Biochemist: The target is an FABP-like protein from Endopterygota, with this sequence: MSKLVGTYVHEKSENLDQYYSALGVPYIARKMMSFTSPKLTITNDGDTWTITTSTKLRTLKLEFKLGEEYDEDMPGGTLKSTTTVENDSKLVTVSIGPENTKIIRTYEATDDGCVLTLKHDKTGTEGKRYFKKA

The starting design is a 94-residue minibinder: GEEFEELTEEEIELLERFVDQFEEDDEEEGVSPEDFEKFLDILKKILKDKKVKGLSEEDLKAIEKFLDWIASGDGIMPKSAIKALKKVVKLLKQ

The predicted pose of the binder on its target:
Amino acid sequence: MSKLVGTYVHEKSENLDQYYSALGVPYIARKMMSFTSPKLTITNDGDTWTITTSTKLRTLKLEFKLGEEYDEDMPGGTLKSTTTVENDSKLVTVSIGPENTKIIRTYEATDDGCVLTLKHDKTGTEGKRYFKKA
Amino acid sequence: GEEFEELTEEEIELLERFVDQFEEDDEEEGVSPEDFEKFLDILKKILKDKKVKGLSEEDLKAIEKFLDWIASGDGIMPKSAIKALKKVVKLLKQ
């Protein structure tokens, strides 16, 4: 069983404003996003993984199989995404979106939580969300 | 009394202020959590009521995707949502 499986509550963020700015997100939208505090639920059954993100606004569910490219319908467009596991505690999703925008998302288990790292490949800009086990 | 789902003048002005900032990328005016909550309530009313004449299903989907994007914090901003919100402001002020 992966160390990532569990339910997590958002604790803090680091450098997300710069990450979103690198993606061209306007200031007002970045401020709106700073007011959100997602709950993260990760489950796994064989090669099938589910990541559920919940806020007061919405619950979003993502389901995928390791190593298989899938269409990830995101609000700003469909991403071509592939998720792999690097070890017991780490998932890496590489996504290609509109205009060849490449985004790398890494979920990594820690002793008491999970860290989501968001990276814009072209600029190298990273942002992080720190989660604590619920 | 009536079951009232129409936007007030104050709500329309708030929506317009947010929408204008999306295109100007103006950092001069701060965004309070209270104003953000009001903005979200306005969007929810628009989606629930569907009474804004002239909005297409595609416009409504674009607004819903905007809410999904804000909630997820992931991915690429839905530019179509900004266009849909500008259309809402225009329709409400005519």

How does it sit?

Structural biologist: All structures and outcomes here are computational predictions, judged at the interface rather than measured. The binder's Phe18, Phe22, Phe36, Phe39 and Phe66 surround a helical patch at target Ile28 and Met32. Its third helix lays Trp69 against target Val25, Ala29, Met33 and Pro75, and the following loop reaches target Gly76 and Arg105.

Biochemist: What happens when the binder's proline 33 and glycine 75 both mutate to leucine?

Structural biologist: Pro33 rests on target Phe35, while Gly75 only grazes the target. Predicted binding is unchanged. Leu33 keeps the Phe35 contact and Leu75 meets target Met74, apparently adding little. We keep the start as the working design.

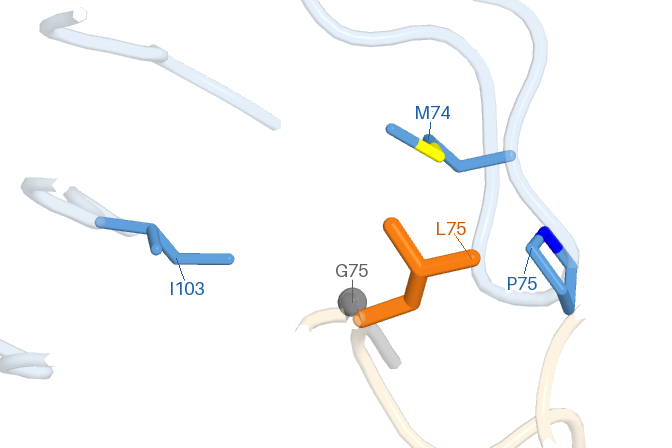
Glycine 75 to leucine near target Met74, Pro75 and Ile103, with the old side chain gray, the new one orange and target residues blue. Dashes in these pictures mark polar contacts in a single prediction; a bond that most other predictions lack is treated as absent in the text.

Biochemist: And serine 32 to alanine with isoleucine 76 to alanine?

Structural biologist: Ser32 brushes target Phe35. Ile76 touches target Thr101 and makes a backbone hydrogen bond with target Gly76. Predicted affinity holds level, so neither mutation is kept. Ala32 makes no lasting contact, and Ala76 loses Thr101 but retains the bond, suggesting that the isoleucine side chain contributes little.

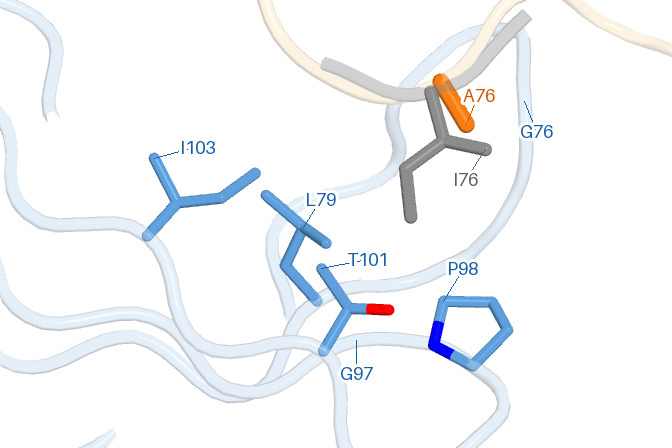
Isoleucine 76 to alanine, with target Gly76, Pro98 and Thr101.

Biochemist: How about valine 31 to isoleucine with aspartate 68 to glutamate?

Structural biologist: Val31 lies against target Ile28, Lys31 and Phe35, while Asp68 forms a salt bridge with target Arg58 and touches Leu60. The pair leaves predicted binding unchanged and is set aside. Ile31 has the same partners. Glu68 contacts target Arg58 and Pro75 without the bridge, so that bridge may be dispensable.

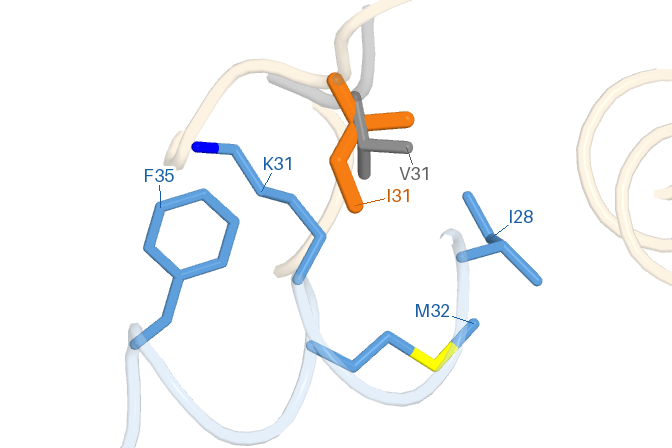
Valine 31 to isoleucine, with target Ile28, Lys31 and Phe35.

Biochemist: What about leucine 67 to isoleucine with aspartate 74 to arginine?

Structural biologist: Leu67 skims target Leu57 and Arg58, and Asp74 pairs with target Arg105. Predicted binding is improved, and this becomes the working design. Ile67 settles against Arg58. Arg74 forms a salt bridge with target Glu72 and lies along Met74, despite the like charge of Arg105 nearby. Its reach may help, but either mutation could be responsible.

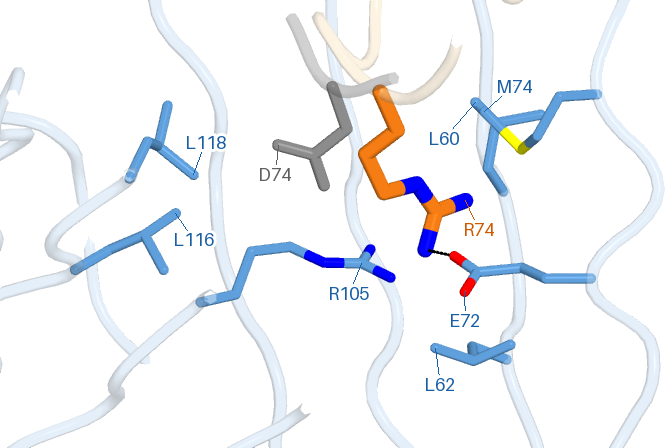
Aspartate 74 to arginine, with target Glu72, Met74 and Arg105.

Biochemist: Suppose we take isoleucine 67 to valine.

Structural biologist: Ile67 leans on target Arg58. With valine, predicted affinity decreases, so isoleucine stays. Val67 still reaches Arg58, but the binder's Ile70 loses target Ala29, and Ile76 loses its packing against target Gly76. The extra carbon probably helps seat the helix.

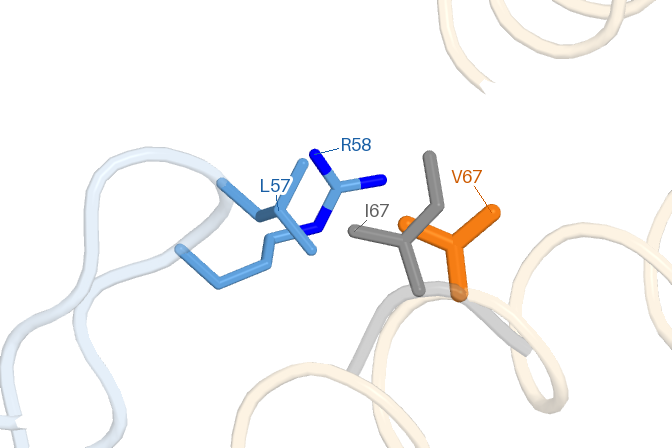
Isoleucine 67 to valine, with target Leu57 and Arg58.

Biochemist: What does lysine 44 to aspartate do?

Structural biologist: Lys44, in the second helix, has no persistent target contact. Predicted affinity increases, and the mutation joins the working design. Asp44 touches target Leu57, while the binder's Trp69 gains target Tyr20 and Arg74 gains target Leu62, though some other contacts lapse. Negative charge plausibly suits a region bearing target Lys56 and Arg58, although Asp44 makes no salt bridge.

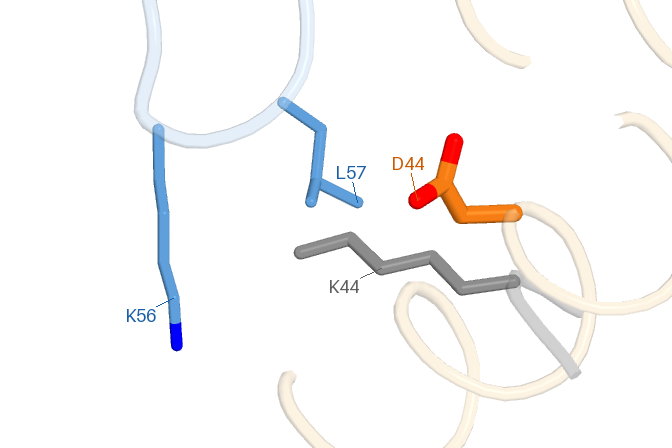
Lysine 44 to aspartate, with target Lys56 and Leu57.

Biochemist: And methionine 77 to phenylalanine?

Structural biologist: Met77 sits against target Val25 and Pro26. There is no real change in predicted binding, and methionine stays. Phe77 adds target Ala29 just as the binder's Trp69 loses it, so gain and loss may cancel.

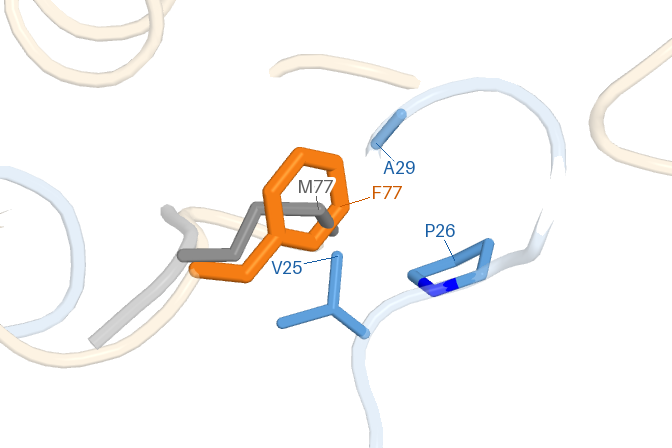
Methionine 77 to phenylalanine, with target Val25, Pro26 and Ala29.

Biochemist: What about proline 78 to leucine?

Structural biologist: Pro78 rests against target Pro75. Predicted binding is sharply reduced, and the variant is dropped. The prediction yields no reliable bound arrangement, so contacts cannot explain the loss. Proline restricts the backbone and may hold this binding loop in shape.

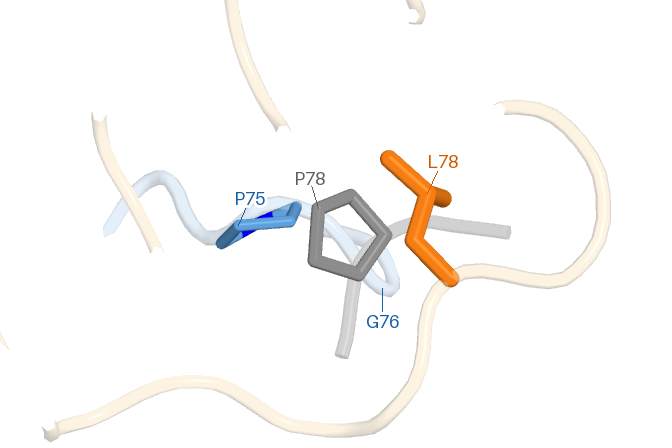
Proline 78 to leucine, with target Pro75 and Gly76.

Biochemist: How does phenylalanine 36 to tryptophan fare with isoleucine 76 to leucine?

Structural biologist: Phe36 covers target Met32 and Phe35, and Ile76 touches and hydrogen-bonds to target Gly76. Predicted affinity decreases, so both are discarded. Trp36 keeps the same partners and Leu76 even adds target Pro98. The contacts leave the decline unexplained, and neither mutation can be singled out.

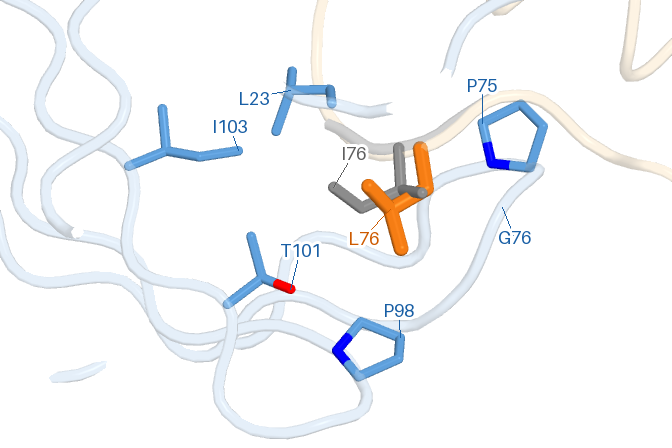
Isoleucine 76 to leucine, with target Gly76, Pro98 and Thr101.

Biochemist: And serine 72 to lysine?

Structural biologist: Ser72 lies just within reach of target Thr53, Leu60 and Met74. Here predicted binding is reduced, and serine remains. Lys72 presses against Leu60 and Met74, but the binder's Trp69 loses target Tyr20 and Pro75, and Ala71 loses target Arg58. A long, charged side chain probably disturbs the helix's fit in this largely nonpolar spot.

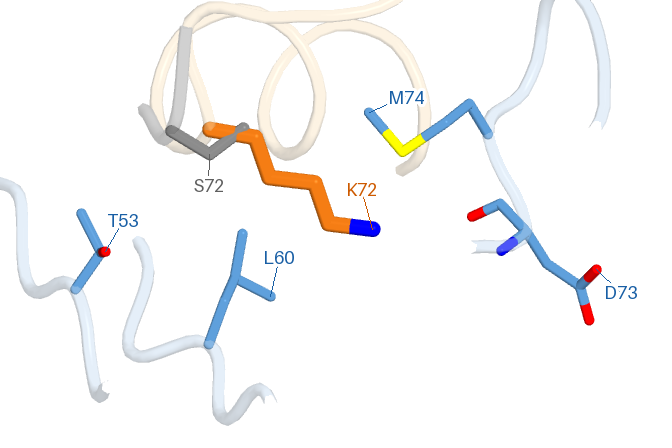
Serine 72 to lysine, with target Thr53, Leu60 and Met74.

Biochemist: What comes of proline 33 to glutamate with isoleucine 76 to histidine?

Structural biologist: The old residues contact target Phe35 and Gly76, respectively. Predicted affinity is about the same, and the working design stands. Glu33 still meets Phe35, as leucine did, so this position seems permissive. His76 keeps the backbone bond and adds target Thr101, with no evident net benefit.

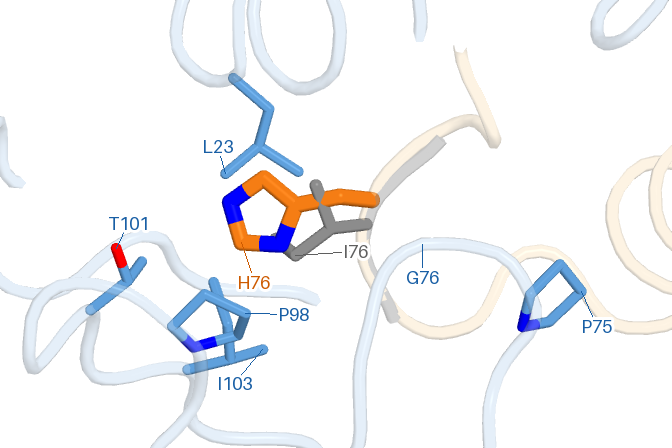
Isoleucine 76 to histidine, with target Gly76, Thr101 and Ile103.

Biochemist: Consider phenylalanine 18 to glycine with alanine 71 to proline.

Structural biologist: Phe18 lies over target Ile28 and Met32, and Ala71 against target Thr55 and Arg58. Predicted affinity decreases steeply, and neither is retained. Gly18 loses hold of the target, Pro71 keeps only Thr55, and the binder's Gly73 loses its backbone hydrogen bond to target Tyr20. Removing an aromatic ring could be costly, as could putting proline in a helix; this variant cannot separate them.

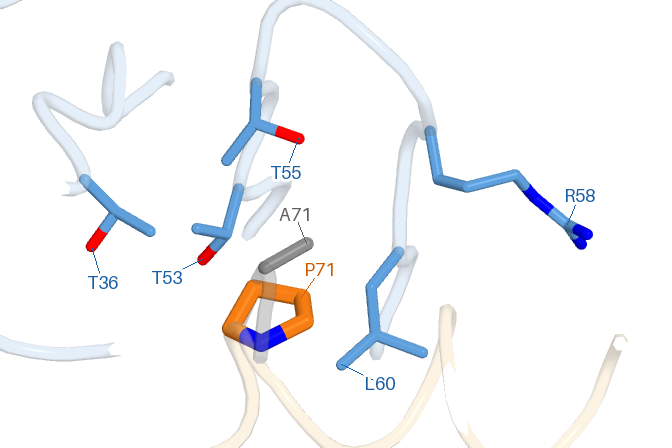
Alanine 71 to proline, with target Thr55, Arg58 and Leu60.

Biochemist: What about glutamate 64 to serine with isoleucine 76 to phenylalanine?

Structural biologist: Glu64 forms a salt bridge with target Arg58, while Ile76 engages just target Gly76. Together they improve predicted binding, and both enter the working design. Ser64 hydrogen-bonds to Arg58. Phe76 preserves the backbone bond and spreads across target Leu23, Leu79, Pro98, Thr101 and Ile103. Filling that mostly hydrophobic pocket is a plausible cause, though the serine may contribute.

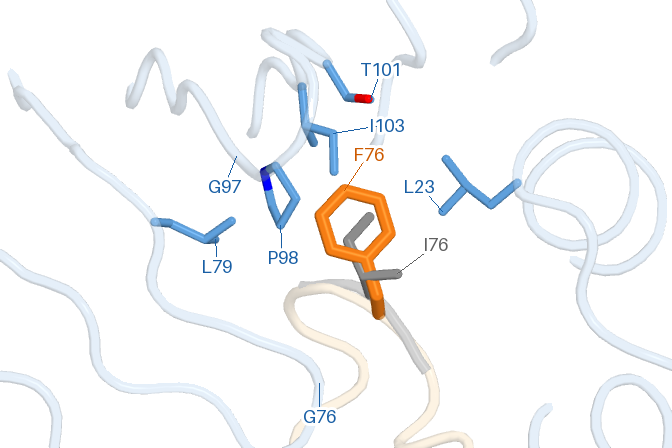
Isoleucine 76 to phenylalanine, with target Leu23, Leu79, Pro98, Thr101 and Ile103.

Biochemist: And aspartate 68 to asparagine with tryptophan 69 to phenylalanine?

Structural biologist: Asp68 pairs with target Arg58 and touches Leu60. Trp69 spans target Tyr20, Val25, Ala29, Met33 and Pro75. Predicted binding is reduced, so the pair is dropped. Asn68 replaces the salt bridge with a hydrogen bond, and Phe69 misses Tyr20 and Ala29. Either the lost charge or the smaller ring could matter.

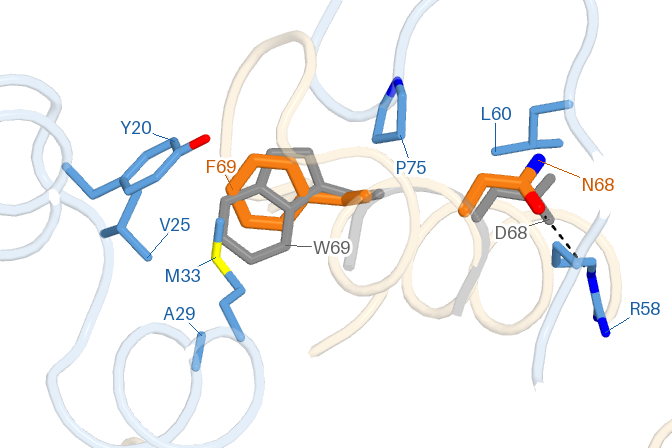
Aspartate 68 to asparagine and tryptophan 69 to phenylalanine, with target Tyr20, Ala29 and Arg58.

Biochemist: What does tryptophan 69 to phenylalanine do alone?

Structural biologist: Starting from those same tryptophan contacts, predicted affinity decreases, and Trp69 stays. Phe69 keeps target Tyr20 this time but misses Ala29. In both variants, the binder's Asp41, Asp44 and Ser64 lose target Lys56, Leu57 and Arg58, respectively. The smaller ring is enough to do harm, perhaps by letting the binder shift.

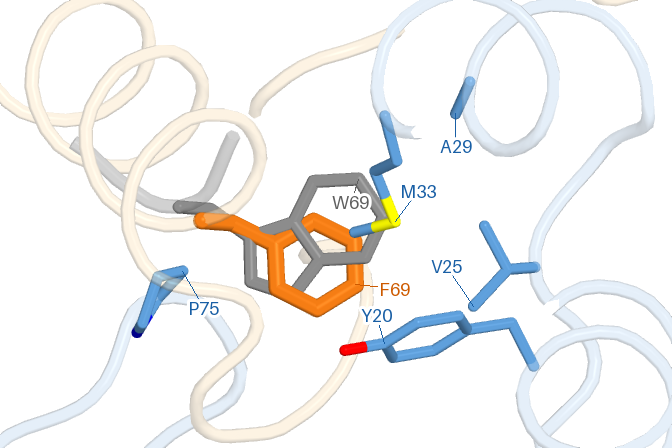
Tryptophan 69 to phenylalanine, with target Tyr20, Val25, Ala29, Met33 and Pro75.

Biochemist: How about aspartate 68 to tryptophan with phenylalanine 76 to alanine?

Structural biologist: Asp68 bridges to target Arg58, and Phe76 occupies the pocket by target Leu23 and Ile103. Predicted binding is greatly reduced, and both are rejected. Trp68 touches a broad stretch including target Asp73, Met74 and Pro75, but has no salt bridge. Ala76 retains only target Gly76. Emptying the pocket probably hurts, but alanine was tolerated in place of isoleucine, so the bulky Trp68 may share the blame.

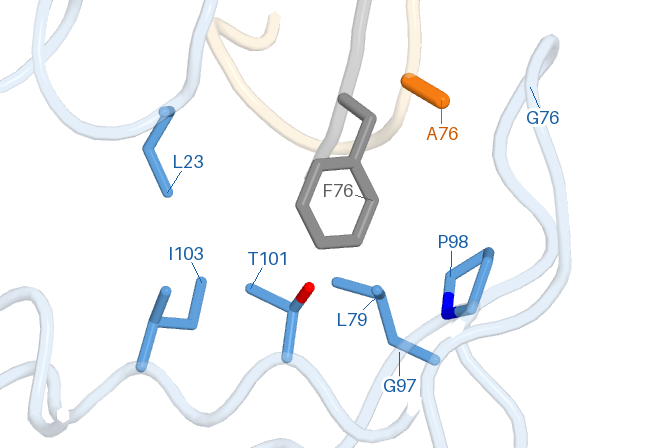
Phenylalanine 76 to alanine, with target Leu23, Leu79, Pro98 and Ile103.

Biochemist: Which design is best overall?

Structural biologist: The one carrying Asp44, Ser64, Ile67, Arg74 and Phe76. Its predicted binding is greatly improved over the start, and the interface is modelled with confidence: GEEFEELTEEEIELLERFVDQFEEDDEEEGVSPEDFEKFLDILDKILKDKKVKGLSEEDLKAISKFIDWIASGRGFMPKSAIKALKKVVKLLKQ

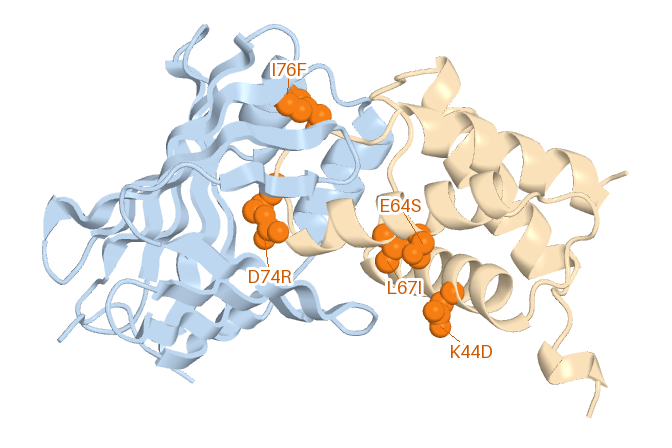
The final complex, with the target pale blue, the binder pale orange and side chains that differ from the start as orange spheres.

Biochemist: So what does this target want from a binder?

Structural biologist: The predictions favor aromatic cover over target Ile28 and Met32, and the full tryptophan ring at binder position 69. They favor isoleucine over valine at 67, aspartate over lysine at 44, and proline at 78. Phe76 in the hydrophobic pocket, Arg74 reaching target Glu72 and Ser64 beside target Arg58 also belong to the best design, though each arrived with another mutation. Binder position 33 appears flexible in its choice of side chain.

The predictions disfavor lysine in place of the small Ser72 and, less certainly, stripping the rings from Phe18 or Phe76, proline at 71, or tryptophan at 36 or 68. New contacts alone are no guarantee: a larger side chain seems to help only when its neighbors can keep their fit.